Researcher: The target is a bacterial GTP pyrophosphokinase.

Target sequence: MSTLTEQARSIATRAHRGQTDQSGADYIDHPRRVADRARHYAPAGHEDAAEVVGWLHDVVEDTTVTLDDLREGFPEEIVTGVDAMTRRPVEDGDVYYRRVAAHPLARAVKQADLDDDTDPARTALLDEETRARLARKYAHAREVLAAG

Starting binder: GSDNDVEISPNGMKYVDFDKMSAEELHKMLEQMKKDLEEVDPEDAKEVHAKVERMLRMVESGDEADVKKVQELMRDLVKELLELRRKDKRRRLA

Backbone model:
Amino acid sequence: MSTLTEQARSIATRAHRGQTDQSGADYIDHPRRVADRARHYAPAGHEDAAEVVGWLHDVVEDTTVTLDDLREGFPEEIVTGVDAMTRRPVEDGDVYYRRVAAHPLARAVKQADLDDDTDPARTALLDEETRARLARKYAHAREVLAAG
Amino acid sequence: GSDNDVEISPNGMKYVDFDKMSAEELHKMLEQMKKDLEEVDPEDAKEVHAKVERMLRMVESGDEADVKKVQELMRDLVKELLELRRKDKRRRLA
Repeated sequence: MSTLTEQARSIATRAHRGQTDQSGADYIDHPRRVADRARHYAPAGHEDAAEVVGWLHDVVEDTTVTLDDLREGFPEEIVTGVDAMTRRPVEDGDVYYRRVAAHPLARAVKQADLDDDTDPARTALLDEETRARLARKYAHAREVLAAG
Repeated sequence: GSDNDVEISPNGMKYVDFDKMSAEELHKMLEQMKKDLEEVDPEDAKEVHAKVERMLRMVESGDEADVKKVQELMRDLVKELLELRRKDKRRRLA
């Protein structure tokens, strides 16, 4: 594990402390799985950087951590990747996914994120209406990412 | 404050000055909020959806006082949307 990866893990763990998913599991488990999977989607030679962005991908969106906080400890490539992954308030979904697709690290991380969100072991626990709604959302997201 | 409207967001996004938004910009934002609410559990979204619909009618009325009132209410409405999205995200991750 790289020094930047250790730093990202520490920040994400602290920032997501006290957050849980629907099953009561610690929310940090999601960034952990995404960080690991993101290495598989990363451009050659950028696996560690994709892992770092994977750990951090929700900290700006879901916690009080800011992009400026991240700039203090991470290279701009990492910060812009997290920025790309951070959905703006009231933002068209296609605009969001096109921004993600344009950033190689964010694109890799979003593919890992979608894989984690669509894992049958977890989606099987959702009611049918919620599952159908999310399936439509995720299918569209994958189309936009593939086109970009 | 005496300066730009500032929205403090957990995601650290740049702040938005709603007081300077035109009726057209407000309408576009409210329509997008309607779309964003489709991603959230309908029962959780019910009250916010009703607020968005009321504000759309106010903006569409063309009344300058209504537009100004929508400008004043937008910050709280955006905060409500963000909270709904966070709740829904946690609901999905099992």

Modeller: All structures and binding effects here are computed, not measured, and may be mistaken.

Researcher: What does M33L+D88N+L93V do to the starting binder?

Modeller: Predicted affinity is far lower. Originally, binder M33 in helix 1 rests on target V90, D88 in helix 3 forms a salt bridge with target R133, and loop residue L93 lies against target Y27 and H30. The mutant cannot be placed reliably, so its contacts are unknown. The starting binder remains our reference for comparison.

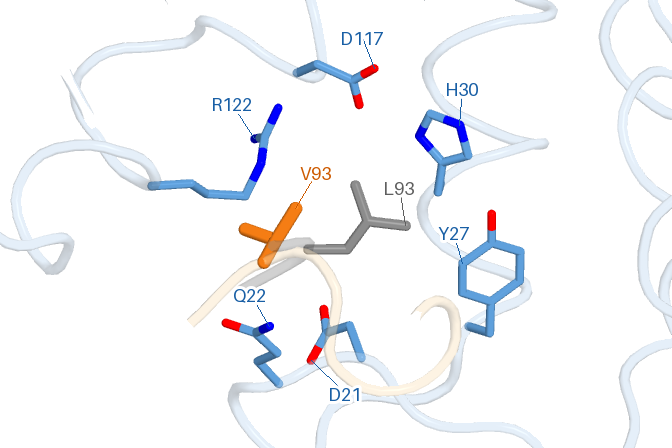
Binder L93V near target Q22, Y27 and H30, with the old side chain gray, the new one orange and target residues blue. Each close-up shows one of several predicted models, with close polar atoms joined by dashes; only those that persist from model to model count as bonds in the text.

Researcher: What about D88M alone?

Modeller: It underperforms in silico. Methionine lacks the negative charge that pairs binder D88 with target R133. That suggests the salt bridge matters, although there is no dependable model of this complex either.

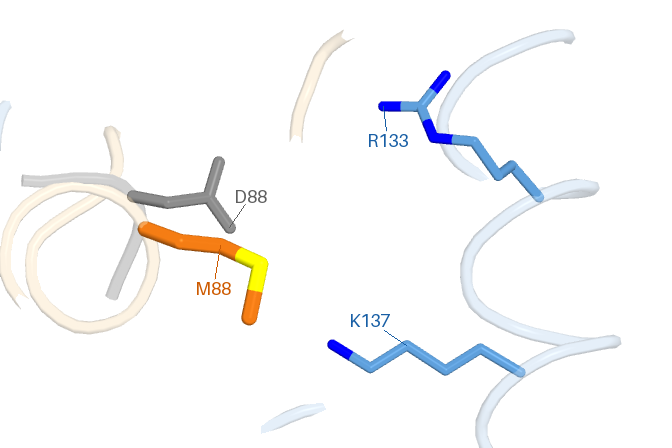
Binder D88M beside target R133 and K137.

Researcher: How does V40E fare?

Modeller: The modelled interaction gets stronger, and this mutant becomes the reference. Both valine and glutamate at this binder loop position only graze target R133. Elsewhere, binder R92 gains packing against target Y138, while binder M13 leaves target P89. An acid may suit the positively charged surroundings, but no new salt bridge at position 40 explains the gain.

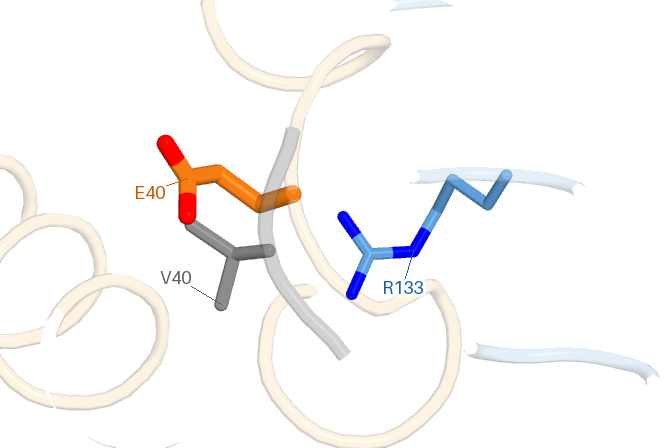
Binder V40E beside target R133.

Researcher: And adding D44A+R90M+A94S?

Modeller: That is predicted to destabilize the complex. Binder position 44 in helix 2 has no lasting target contact, and terminal position 94 stays marginal. In helix 3, M90 keeps the backbone hydrogen bond to target Q22 and adds one to D21, but loses arginine's hydrogen bond to target Q19. The salt bridge from binder R86 to target D62 also goes. These polar losses may contribute, though no substitution is isolated.

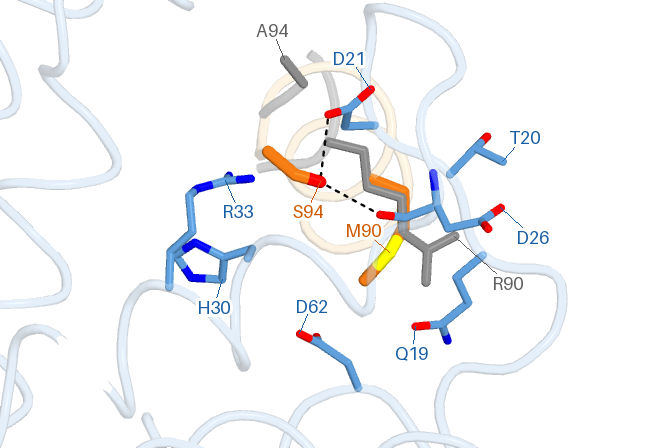
Binder R90M and A94S with target Q19, D21 and D62.

Researcher: What happens when the acid at position 40 is shortened, with E40D?

Modeller: Predicted affinity is lower, so E40 stays. Aspartate actually makes salt bridges with target R87 and K137, where glutamate only brushed R133, while binder R92 loses its packing against target D117. The contacts do not clearly explain the result, and extra salt bridges are no guarantee of improvement.

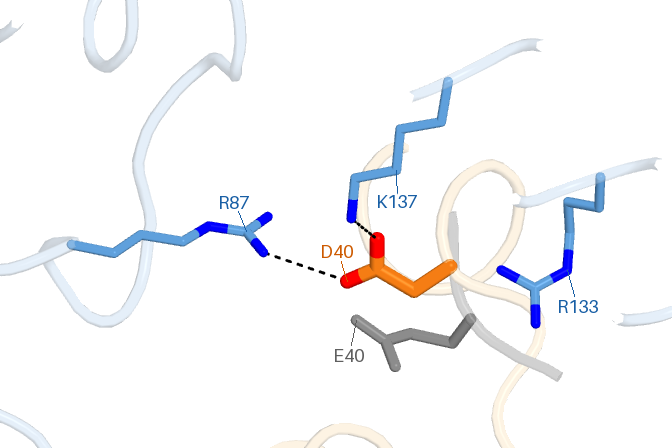
Binder E40D with target R87, R133 and K137.

Researcher: How does S9T+L81E+R92Y compare?

Modeller: Predicted affinity is about unchanged, and the reference is kept. Binder positions 9, in a loop, and 81, in helix 3, are peripheral before and after. In the binder's tail, R92 has a salt bridge to target D117 and a hydrogen bond to Y138, whereas tyrosine lies against target R122 and L126. Aromatic packing may offset the lost polar contacts, as may binder M13 returning to target P89.

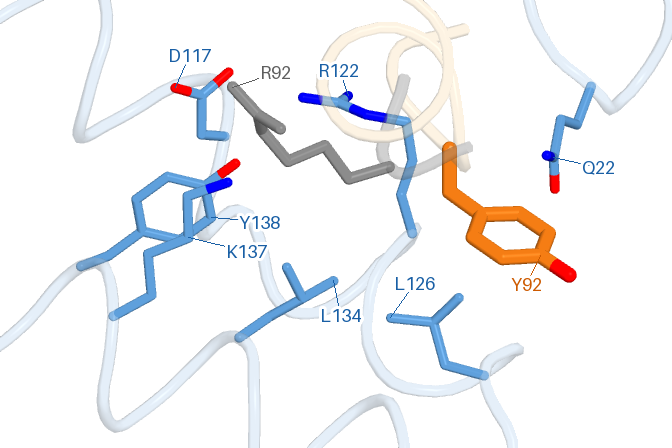
Binder R92Y among target D117, R122, L126 and Y138.

Researcher: What does I8L+E39D+D88H do?

Modeller: The modelled interaction gets much weaker. Binder loop position 8 still touches target P89. In helix 1, the shorter D39 pairs with target K137, giving up glutamate's bonds to R87 and R133. Binder H88 has no stable partner, where aspartate bridged target R133 and K137. This fits a need for an acid at 88, though position 39 may share the blame.

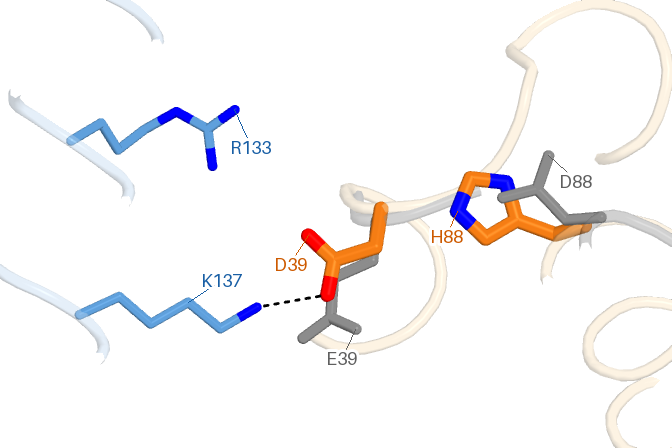
Binder E39D and D88H near target R133 and K137, with the old binder overlaid on the new pose.

Researcher: And N11L+M29W+Q32K?

Modeller: It underperforms badly in silico, with no trustworthy bound arrangement. In the reference, binder loop residue N11 is at the fringe, while M29 and Q32 in helix 1 meet target V90, with Q32 also against target E91 and D92. Tryptophan might crowd that patch, but this is conjecture.

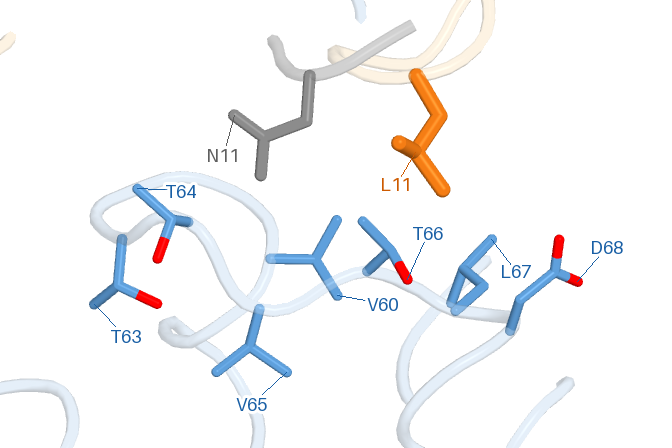
Binder N11L near target V60, T63 and V65, with the mutant overlaid on the earlier design's pose.

Researcher: What is the effect of P10R+N11Q+D41H?

Modeller: These loop substitutions lower predicted affinity. Binder P10 sits against target T86, whereas arginine only skims V60 and T66, and binder position 11 stays marginal. H41 gains packing against target R133, but binder E39 cedes its salt bridge with target R87 to E40. Losing proline's rigidity or an acid near a basic patch could each be costly.

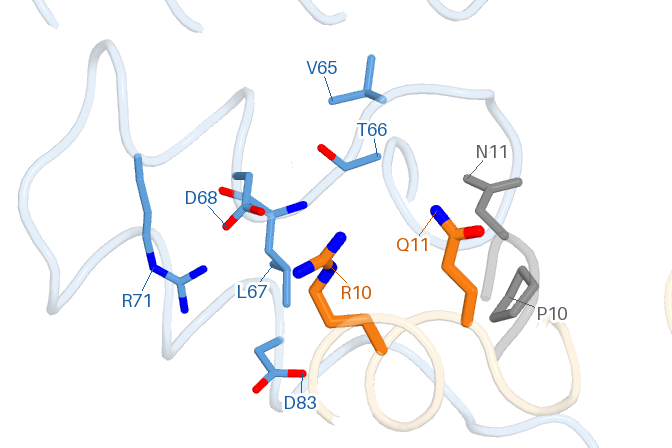
Binder P10R and N11Q near target V65, T66 and D68, with the old binder overlaid on the new pose.

Researcher: How about S9K+D36E+D41N?

Modeller: The modelled interaction weakens. These binder positions, 36 in helix 1 and the others in loops, make only glancing contacts before and after, though binder R86 loses its salt bridge to target D62. The local contacts explain little, but once again an acid is removed near target R133.

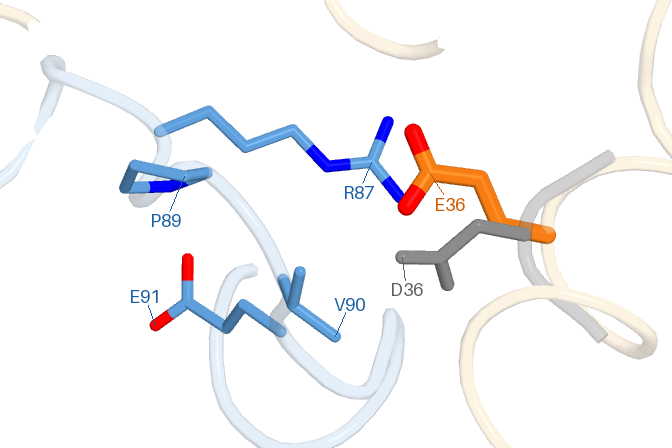
Binder D36E with target R87, P89 and E91.

Researcher: What does the charge reversal E7R do?

Modeller: It performs about equally in silico and is not carried forward. Neither side chain at this binder loop position holds a target contact. The bridge from binder R86 to target D62 disappears here too, which suggests that its loss alone does not explain the earlier setbacks.

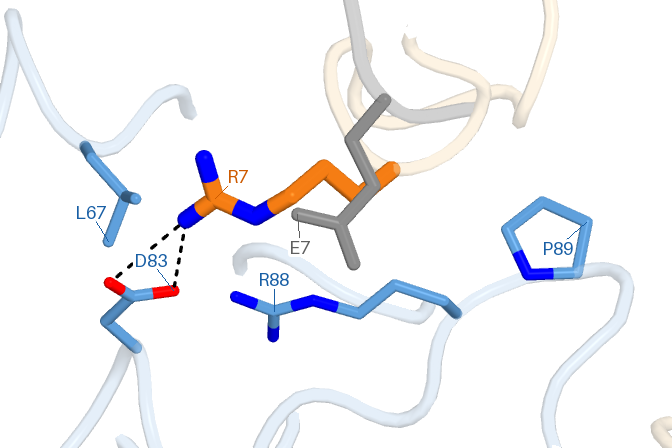
Binder E7R with target D83, R88 and P89, with the old binder overlaid on the new pose.

Researcher: And I8A+G12R+D36N?

Modeller: Predicted affinity is far higher, making this the new reference. In helix 1, binder D36 hardly engaged the target, but N36 hydrogen bonds to the backbone of target E91. An amide can donate such a bond and avoids placing negative charge beside an acidic stretch. Binder loop residues A8 and R12 have no persistent contacts. With I8 gone from target P89, binder M13 settles there, and binder V78 moves from P89 to target V90. N36 is a plausible contributor, but the credit belongs to the set.

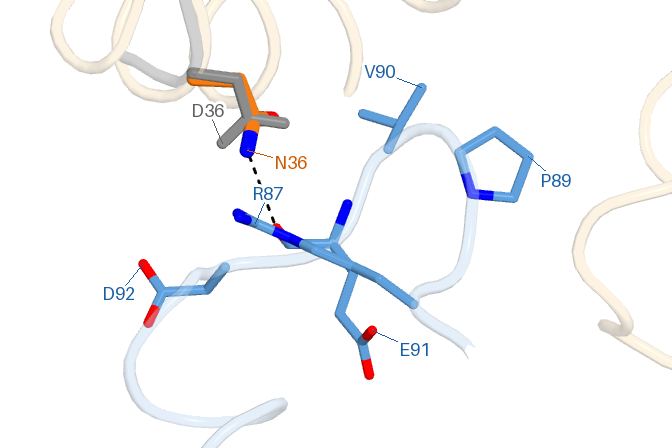
Binder D36N beside target V90, E91 and D92.

Researcher: What follows from N4Q+R86I+R91L?

Modeller: It is predicted to destabilize the complex greatly. Binder loop position 4 stays out of contact, and position 86 in helix 3 stays marginal. R91, at that helix's end, leans on target T130, a contact leucine does not keep. The binder shifts, and its E39 loses the bonds to target R87, R133 and K137. Binder E40 picks up target R87, apparently without making up the loss.

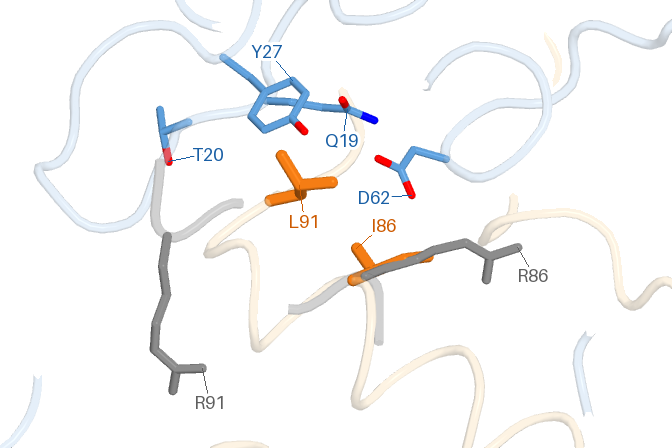
Binder R91L and R86I with target Q19, Y27 and D62, with the old binder overlaid on the new pose.

Researcher: How does N11R+M29Y+R90M do?

Modeller: It underperforms the reference in silico. Binder R11 gains a salt bridge to target D68, Y29 still covers target V90, and M90 preserves arginine's contacts with target D21, Q22 and Y27. However, the binder repositions, separating its E39 from target K137, V78 from target V90 and R85 from target R87. Those indirect losses may outweigh the new bridge.

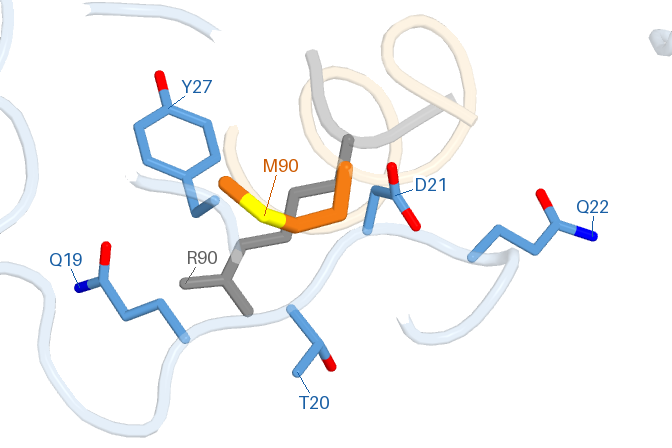
Binder R90M with target D21, Q22 and Y27.

Researcher: And L82Y+K89R+R92N?

Modeller: The modelled interaction gets weaker. In helix 3, binder position 82 trades nonpolar contact with target P89 for contacts with E61 and D62, while R89 retains lysine's salt bridges to target D58, E61 and D62. In the tail, N92 bonds to the backbone of target D117 but loses arginine's salt bridges to D113 and D117 and hydrogen bonds to Y27 and H30. Positions 82 and 92 seem the likelier causes.

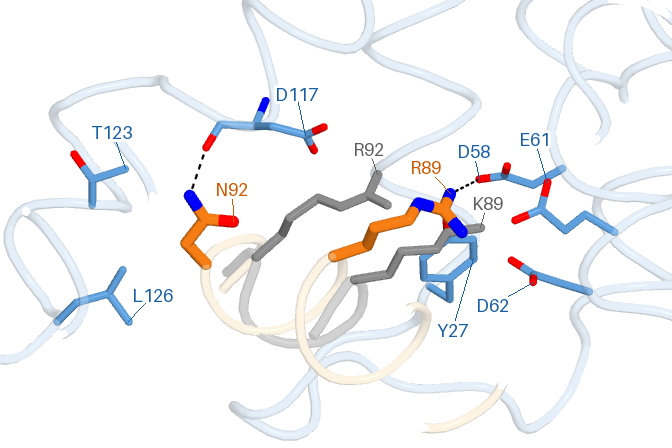
Binder R92N and K89R with target Y27, D58, E61, D62 and D117.

Researcher: Which design is best overall?

Modeller: The one carrying I8A+G12R+D36N+V40E, whose predicted affinity is far higher than the starting binder's and whose interface is modelled with confidence.

Its sequence: GSDNDVEASPNRMKYVDFDKMSAEELHKMLEQMKKNLEEEDPEDAKEVHAKVERMLRMVESGDEADVKKVQELMRDLVKELLELRRKDKRRRLA

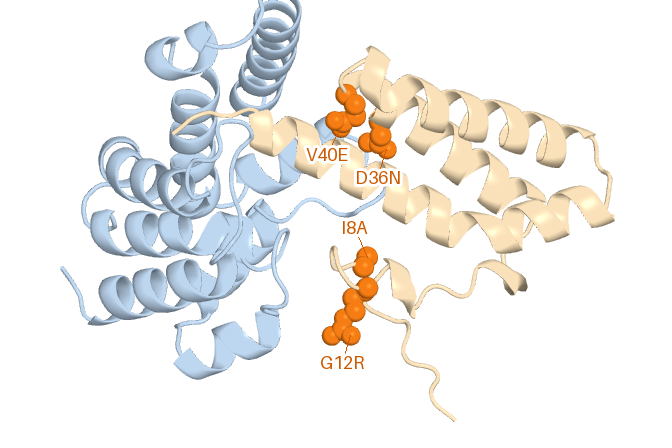
The whole final complex, with the target pale blue, the binder pale orange and side chains that differ from the start as orange spheres.

Researcher: What does this target want from a binder?

Modeller: The predictions favor nonpolar side chains around target P89 and V90, supplied by binder M13, M29, M33, V78 and L82, with the neutral amides Q32 and N36 beside target E91 and D92.

They also favor matching charges. Binder acids E39, D41 and D88 face target R87, R133 and K137. Single substitutions support aspartate over methionine at 88, and glutamate over valine or aspartate at nearby position 40. Binder K89 meets target D58, E61 and D62, and binder R92 meets target D113 and D117, although tyrosine at 92 is tolerated in one earlier combination. Between them, the backbone of binder R90 bonds to target Q22.

The predictions argue against removing the acid at binder position 88 or shortening E40. More tentatively, since the evidence comes from combined substitutions, they discourage replacing binder R90 or R91, putting aromatics at 29 or 82, and making changes that pull binder E39 away from target R87.